# Mutating an antibody against thioredoxin

Our target is thioredoxin from Pezizomycotina.

Target sequence: MASSGVHNLQAHNSKADFDSARAETGTLMVVDFFATWCGPCKAIAPQVVKMSSTYPSARFYKIDVDEVPEVAQELSIRAMPTFVLFKDGQEVATVVGANPTALEAAIKQHV

Starting antibody Fv, with heavy (HC) and light (LC) chains each numbered sequentially: VH: QVQLVESGGGLVQPGGSLRLSCAASGFTFSKYAMSWVRQAPGKGLEWVSAIGLTNTYTYYADSVKGRFTISRDNSKNTLYLQMNSLRAEDTAVYYCARLLTDSDKDNGFDVWGQGTLVTVSS VL: QSALTQPASVSGSPGQSITISCTGTSSDVGRLYFVSWYQQHPGKAPKLMIYGDSNRPSGVSNRFSGSKSGNTASLTISGLQAGDEADYYCSSVTLLEVKFVFGTGTKVEIK

Predicted complex (target, then binder):
Amino acid sequence: MASSGVHNLQAHNSKADFDSARAETGTLMVVDFFATWCGPCKAIAPQVVKMSSTYPSARFYKIDVDEVPEVAQELSIRAMPTFVLFKDGQEVATVVGANPTALEAAIKQHV
Amino acid sequence: QVQLVESGGGLVQPGGSLRLSCAASGFTFSKYAMSWVRQAPGKGLEWVSAIGLTNTYTYYADSVKGRFTISRDNSKNTLYLQMNSLRAEDTAVYYCARLLTDSDKDNGFDVWGQGTLVTVSS
Amino acid sequence: QSALTQPASVSGSPGQSITISCTGTSSDVGRLYFVSWYQQHPGKAPKLMIYGDSNRPSGVSNRFSGSKSGNTASLTISGLQAGDEADYYCSSVTLLEVKFVFGTGTKVEIK
Repeated sequence: MASSGVHNLQAHNSKADFDSARAETGTLMVVDFFATWCGPCKAIAPQVVKMSSTYPSARFYKIDVDEVPEVAQELSIRAMPTFVLFKDGQEVATVVGANPTALEAAIKQHV
Repeated sequence: QVQLVESGGGLVQPGGSLRLSCAASGFTFSKYAMSWVRQAPGKGLEWVSAIGLTNTYTYYADSVKGRFTISRDNSKNTLYLQMNSLRAEDTAVYYCARLLTDSDKDNGFDVWGQGTLVTVSS
Repeated sequence: QSALTQPASVSGSPGQSITISCTGTSSDVGRLYFVSWYQQHPGKAPKLMIYGDSNRPSGVSNRFSGSKSGNTASLTISGLQAGDEADYYCSSVTLLEVKFVFGTGTKVEIK
């Protein structure tokens, strides 16, 4: 799995793809939970893409909560955007809202 | 023909409750986020509330938090606003509006109803 | 409770151009993201004229154009016609949550 760019998990079997990506060890997984009607989600997106280039050892993913509701429900996503960070299959941080400073700080801490 | 029709407005005393409805037709309702926007007589537009594609994600202006509840029934193509603990300052025409959802650059309300008047008065 | 400032009125002669400004009032609440503009004739519902800062919906005249620079958005109406007399509102969204804000409104008069 490439360590640059933001991967969209909206394809068929996206729950299975999410579970497989989460199980990967040794690198930070950053997941952007978004919706197409969410203005703040759209506003922060270019900065998340830039972070994916700045932290190439981290794996970046995005999940549309309306296209893949089962993952969002499993993680109790209640607001957008929400970023959930995983390392070695474990949830290590959550950043709620379009807060690029807080998101980058969380990435730095766990990368 | 895309259409939104509000109903349920009327006269109510302070502290009372009303439930507004918005019937949608001419588009796939379940694929669009929806909003309520109000306008007090002679005043500007004020955003009230928004809801995602399901009842999971709801948002409110500070002035109505804890008093108003937005909801939707996708099987009936209907948006609702439950208004409790009404105050005189809630007097306004309430518009139902559809939010653009399919553009990287959207953030606008592209379809509006004609509004329903809510009057909160003794 | 508007965070976006507009002039109370703007006037022009038939055939001329006018510009309506929309300025945010704080960096966190009134910051402009994906500005939209609405036209409202007396007794009628608003109509979307511009979205995403500068895009026109189908059916809106190319006499209407939108732009944004810094914390100020502008709506320009060229070739003013009597039917352009109306109230105009800008709108934007905040970064930290899905929260919309409208401008104070501008009355356009044709003289």

Every structure and effect we discuss comes from computational prediction rather than measurement.

## HC Ser103Gly

Our first candidate, HC Ser103Gly, has no predicted effect on binding. In CDR-H3, Ser103 makes a backbone hydrogen bond to the target's Lys42, whereas glycine only grazes that lysine. The bond appears dispensable, and the starting design remains the incumbent, our best so far.

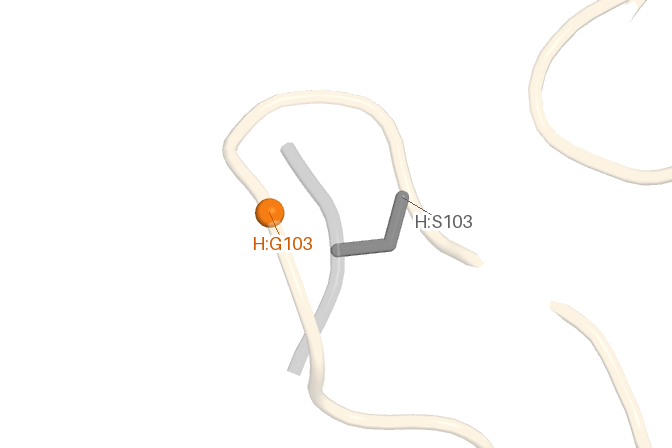
HC Ser103Gly has no target residue near enough to draw; close-ups show old side chains in gray, new ones in orange and target residues in blue. Throughout, dashed lines are the polar contacts of just the one model drawn; the text counts only contacts that most of the models share.

## HC Asp106Ser

The HC Asp106Ser variant is predicted to bind about as well as the incumbent. This CDR-H3 aspartate offers the target's Lys42 a salt bridge and a backbone hydrogen bond, and serine gives up both. Charge pairs exposed to water often contribute little, which may be the case here. We keep the aspartate.

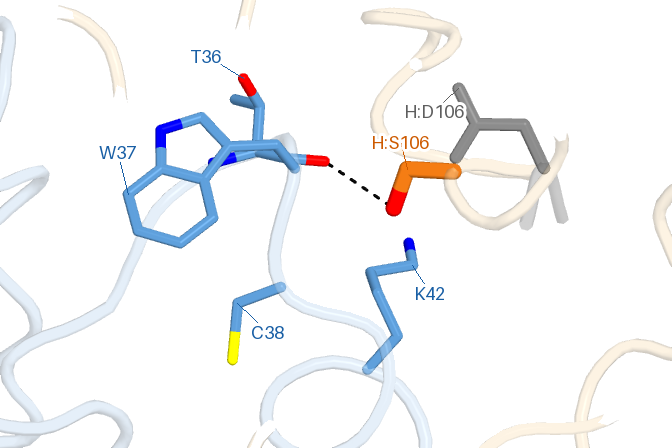
HC Asp106Ser beside the target's Thr36, Trp37, Cys38 and Lys42.

## LC Val29Asp

With LC Val29Asp, predicted affinity rises above the incumbent's. Neither residue at this CDR-L1 position touches the target consistently, so the contacts don't explain the gain. An indirect effect on loop shape or charge is possible. This candidate becomes the incumbent.

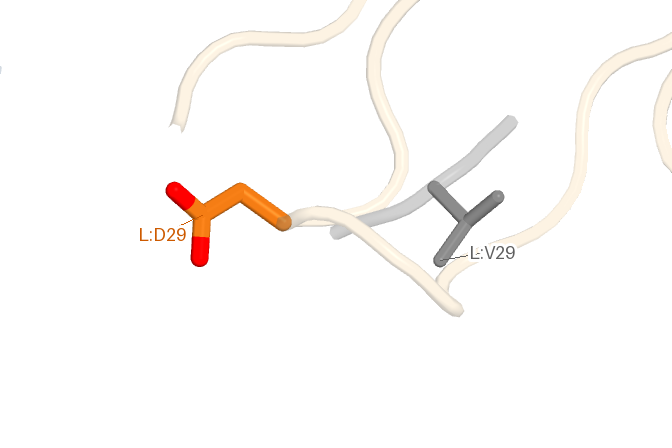
LC Val29Asp, with the old binder laid onto the new pose and no target residue near enough to draw.

## LC Leu95Ala

For LC Leu95Ala, predicted binding is lower. Leucine, in CDR-L3, rests against the target's Ala98, while alanine forms a hydrogen bond with it, backbone to backbone. Elsewhere, LC Phe34, Val93 and Val98 gain packing on the target's Gly39, Pro40 and Trp37, respectively. We can infer that these additions don't make up for the leucine side chain, which we retain.

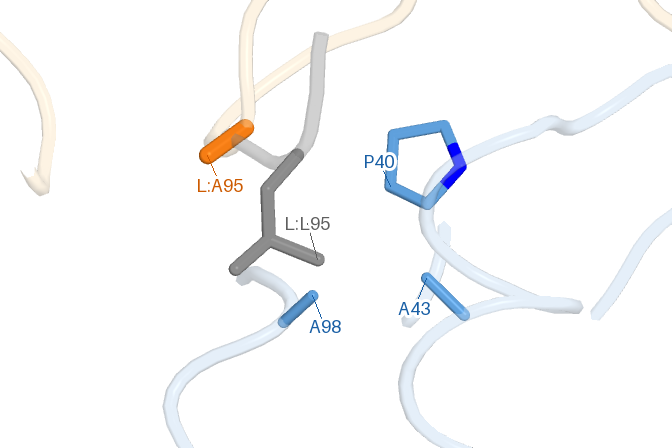
LC Leu95Ala near the target's Pro40, Ala43 and Ala98.

## HC Gly52Tyr/HC Lys105Arg/LC Phe34Met

HC Gly52Tyr/HC Lys105Arg/LC Phe34Met deserves a look, because it sharply impairs predicted binding. In the incumbent, HC Gly52 in CDR-H2 brushes the target's Trp37, HC Lys105 has no steady contact, and LC Phe34 in CDR-L1 lies against the target's Lys42 and Ala43.

The candidate cannot be placed reliably, so we have no new contacts to read. Tyrosine might crowd Trp37, or methionine might replace the flat ring poorly, but we cannot separate the causes. The incumbent stays.

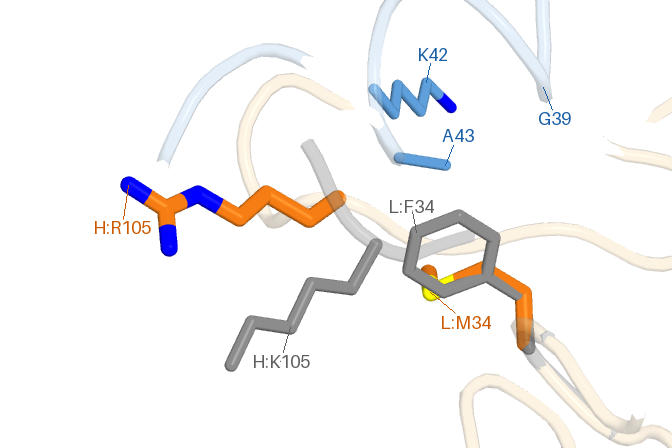
LC Phe34Met and HC Lys105Arg, laid onto the earlier design's pose, with the target's Gly39, Lys42 and Ala43.

## HC Asn107Leu

Now we examine HC Asn107Leu, which enhances predicted binding. Asparagine at this CDR-H3 position has no lasting contact, but leucine packs against the target's Trp37 and Lys42. Remember that lysine has a long hydrocarbon stem, so both can be good partners for a nonpolar side chain.

That packing plausibly outweighs what goes missing: HC Leu53's contact with Trp37 and HC Asp106's backbone hydrogen bond to Lys42. We carry Leu107 forward.

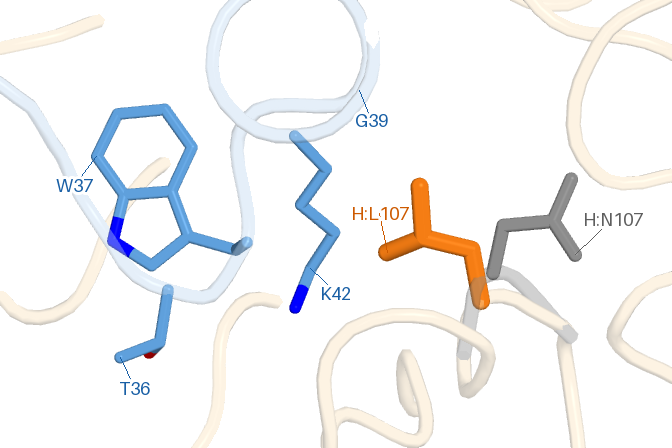
HC Asn107Leu with the target's Thr36, Trp37, Gly39 and Lys42.

## HC Leu107Val/LC Tyr33Ser/LC Phe34Leu

HC Leu107Val/LC Tyr33Ser/LC Phe34Leu is predicted to be unfavorable. The shorter HC Val107 meets the target's Gly39 in place of Trp37 and Lys42. In CDR-L1, serine hardly reaches the target's Ala43, where tyrosine packed, although Leu34 preserves the contacts with Lys42 and Ala43.

HC Leu99 also loses Trp37, while HC Tyr59 gains a hydrogen bond to the target's Met80 backbone and LC Val98 gains packing on its Pro40. Smaller side chains may cover this surface less well, though no single mutation can be blamed. We keep the incumbent.

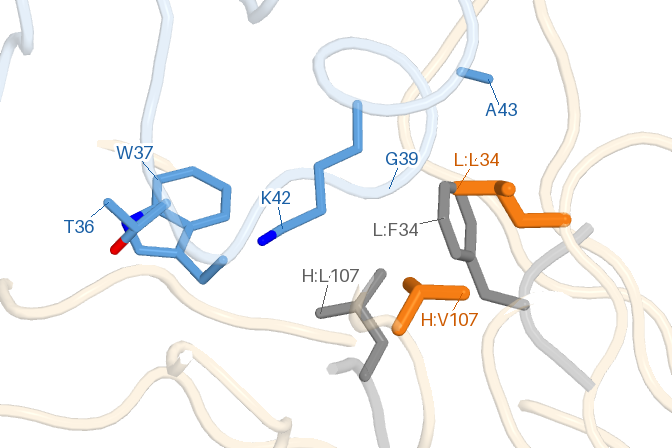
HC Leu107Val and LC Phe34Leu with the target's Thr36, Trp37, Gly39, Lys42 and Ala43.

## HC Tyr59Leu/LC Leu95Thr/LC Leu96Tyr

The HC Tyr59Leu/LC Leu95Thr/LC Leu96Tyr variant is expected to bind worse. In CDR-H2, leucine still packs on the target's Trp37, as tyrosine did. In CDR-L3, Thr95 trades packing on the target's Ala98 for glancing contact with it and Pro40, and Tyr96 loses leucine's faint touch on Pro40. LC Phe34 picks up the target's Gly39.

Losing LC Leu95 echoes the alanine result, but the other mutations may contribute too. None is kept.

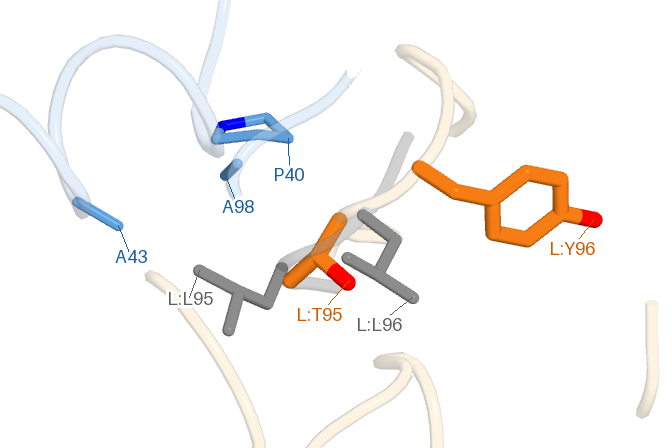
LC Leu95Thr and LC Leu96Tyr near the target's Pro40, Ala43 and Ala98.

## HC Thr101Ser/LC Val93Ile/LC Lys99Arg

With HC Thr101Ser/LC Val93Ile/LC Lys99Arg, computed affinity climbs above the incumbent's. In CDR-H3, Ser101 keeps threonine's contact with the target's Trp37 but lets go of Thr36. In CDR-L3, Ile93 packs on the target's Gly39 just as valine did, and position 99 has no steady contact as lysine or arginine.

Notice that HC Leu53 and LC Val98 both gain packing on Trp37. These conservative mutations may settle the loops around that ring, but the credit belongs to the group. This is our new incumbent.

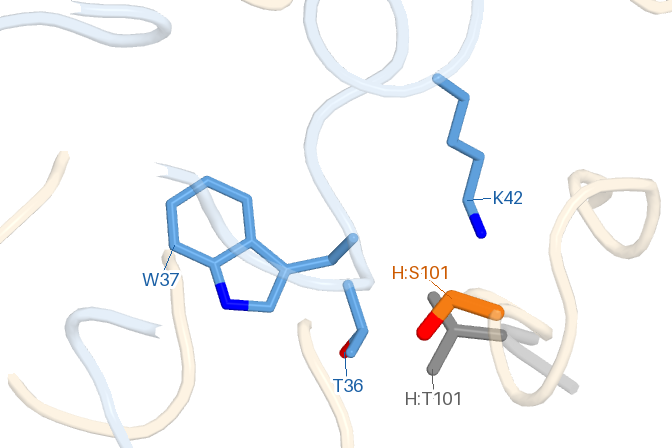
HC Thr101Ser with the target's Thr36, Trp37 and Lys42.

## HC Asp104Glu

For HC Asp104Glu, predicted binding holds steady. This CDR-H3 aspartate skims the target's Lys42, while the longer glutamate forms a salt bridge with its Lys62. LC Val98 meanwhile loses Trp37. The changes may cancel, or both may matter little. The incumbent stands.

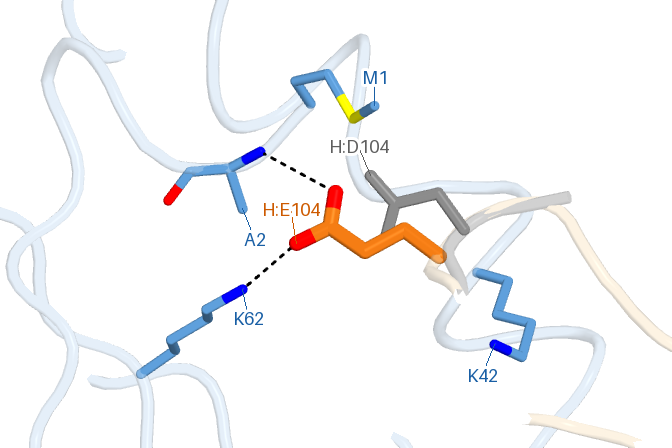
HC Asp104Glu with the target's Met1, Ala2, Lys42 and Lys62.

## HC Leu107Pro/LC Phe34Asn/LC Leu95Val

HC Leu107Pro/LC Phe34Asn/LC Leu95Val merits attention, because it greatly weakens predicted binding. HC Leu107 now packs only on the target's Lys42, and proline reaches Trp37 as well. LC Val95 packs on the target's Ala43, where leucine lightly touched Pro40, Ala43 and Ala98. But polar LC Asn34 abandons phenylalanine's contacts with Lys42 and Ala43.

HC Leu53 also loses Trp37, and HC Ser103 loses its bond to Lys42. The missing aromatic ring is one suspect, and proline's constraint on CDR-H3 is another. We discard the set.

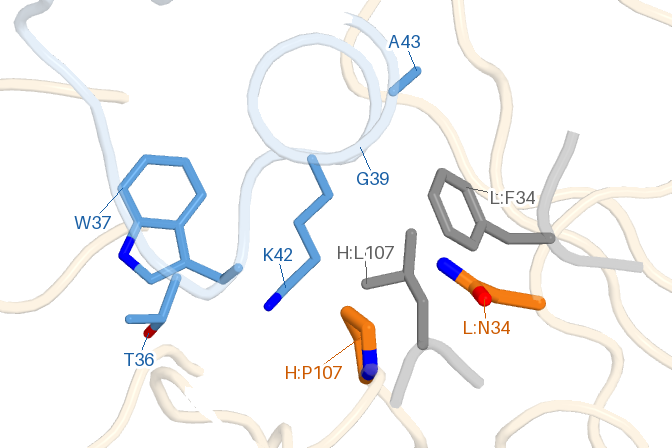
HC Leu107Pro and LC Phe34Asn with the target's Thr36, Trp37, Gly39, Lys42 and Ala43.

## HC Ser103Gly

Here we revisit HC Ser103Gly on the current incumbent, and predicted binding is unaffected. This time glycine preserves the backbone hydrogen bond to the target's Lys42. With the same outcome whether the bond survives or not, neither it nor the serine side chain looks essential. Serine stays.

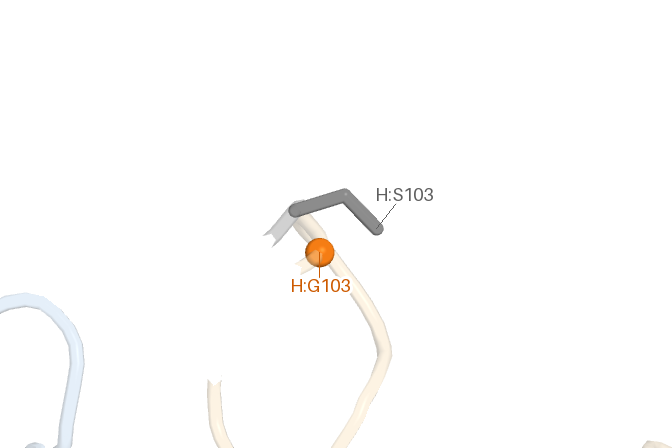
HC Ser103Gly, with no target residue within drawing range.

## HC Leu99Ile

HC Leu99Ile is predicted to be neutral. This CDR-H3 leucine packs on the target's Trp37, which the differently branched isoleucine scarcely touches. LC Val98 also loses Trp37, while HC Ser101 gains the target's Thr36. Some repacking around the ring seems tolerated, and we keep leucine.

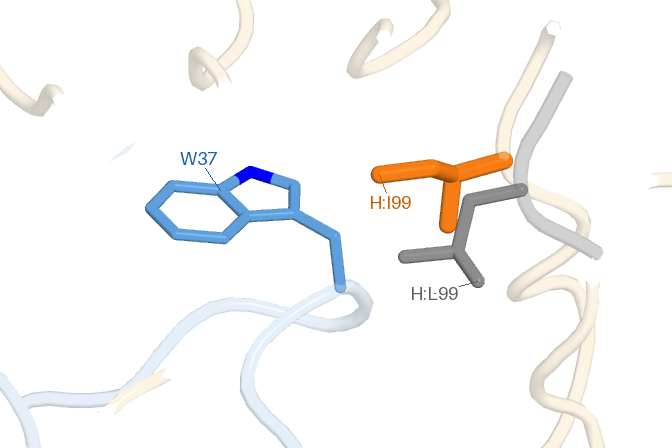
HC Leu99Ile beside the target's Trp37.

## HC Ser101Val/HC Asp104Glu/LC Asp29Val

The HC Ser101Val/HC Asp104Glu/LC Asp29Val variant binds worse, by prediction. HC Val101 adds the target's Thr36 to serine's Trp37 contact, and HC Glu104 turns a faint touch on Lys42 into a backbone hydrogen bond. LC position 29 still has no steady contact, and LC Val98 shifts from the target's Trp37 to Pro40.

Since Asp104Glu alone was neutral, suspicion falls on undoing the favorable LC Asp29, on the branched HC Val101, or on both. The incumbent holds.

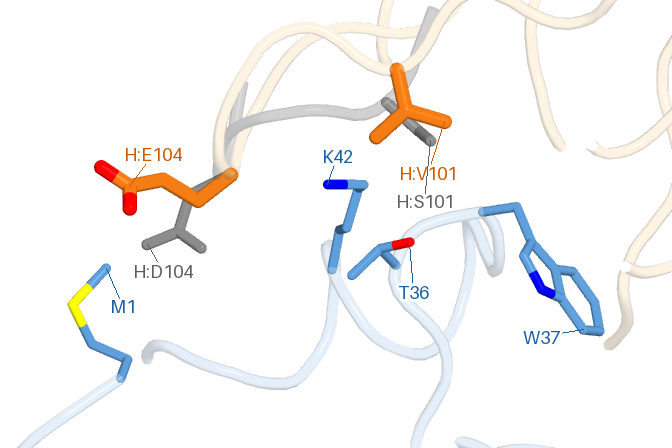
HC Ser101Val and HC Asp104Glu with the target's Met1, Thr36, Trp37 and Lys42.

## HC Ala33Trp

With HC Ala33Trp, predicted affinity sinks far below the incumbent's. This CDR-H1 alanine sits directly against the target's Trp37, and the candidate yields no trustworthy pose. Most likely, the bulky new ring takes up the space that Trp37 needs. Alanine stays.

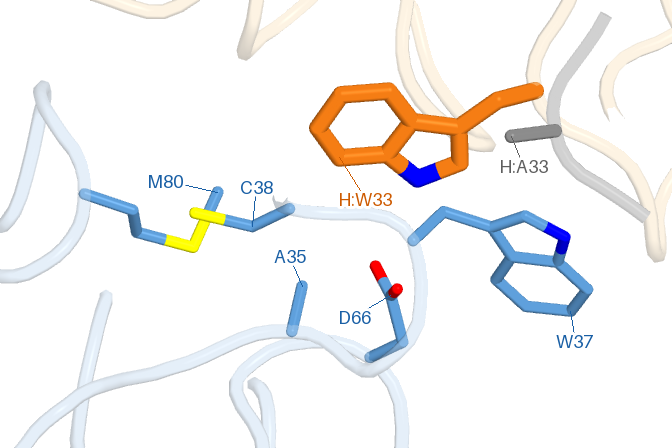
HC Ala33Trp with the target's Ala35, Trp37, Cys38, Asp66 and Met80.

## What this target wants

Our best design carries HC Thr101Ser/HC Asn107Leu/LC Val29Asp/LC Val93Ile/LC Lys99Arg. It is predicted to bind far better than the starting antibody, with a confidently modelled interface.

Final sequence: VH: QVQLVESGGGLVQPGGSLRLSCAASGFTFSKYAMSWVRQAPGKGLEWVSAIGLTNTYTYYADSVKGRFTISRDNSKNTLYLQMNSLRAEDTAVYYCARLLSDSDKDLGFDVWGQGTLVTVSS VL: QSALTQPASVSGSPGQSITISCTGTSSDDGRLYFVSWYQQHPGKAPKLMIYGDSNRPSGVSNRFSGSKSGNTASLTISGLQAGDEADYYCSSITLLEVRFVFGTGTKVEIK

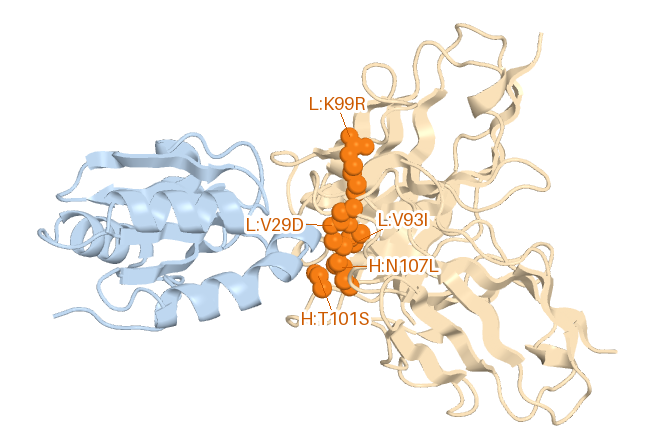
The final complex, with the target in pale blue, the binder in pale orange and side chains that differ from the start as orange spheres.

The predictions favor a snug, largely nonpolar pocket for the target's Trp37. It is lined by HC Ala33, Leu53, Tyr57, Tyr59, Leu99 and Ser101, together with LC Val98. HC Tyr57 also covers the target's Val65, Arg78 and Met80, and HC Leu53 meets its Asp66. HC position 33 appears to need a small side chain, and the same may hold for HC position 52.

Along the neighboring target helix, they favor hydrophobic cover: HC Leu107 on Lys42, LC Phe34 on Lys42 and Ala43, LC Tyr33 on Ala43, and LC Ile93 on Gly39. They also favor leucine at LC position 95 and, for reasons the contacts don't reveal, aspartate at LC position 29.

Polar contacts from HC positions 103, 104 and 106 make little predicted difference. The predictions argue against crowding the target's Trp37 and against trimming the side chains that cover its helix, though the evidence on trimming comes mostly from combined mutations.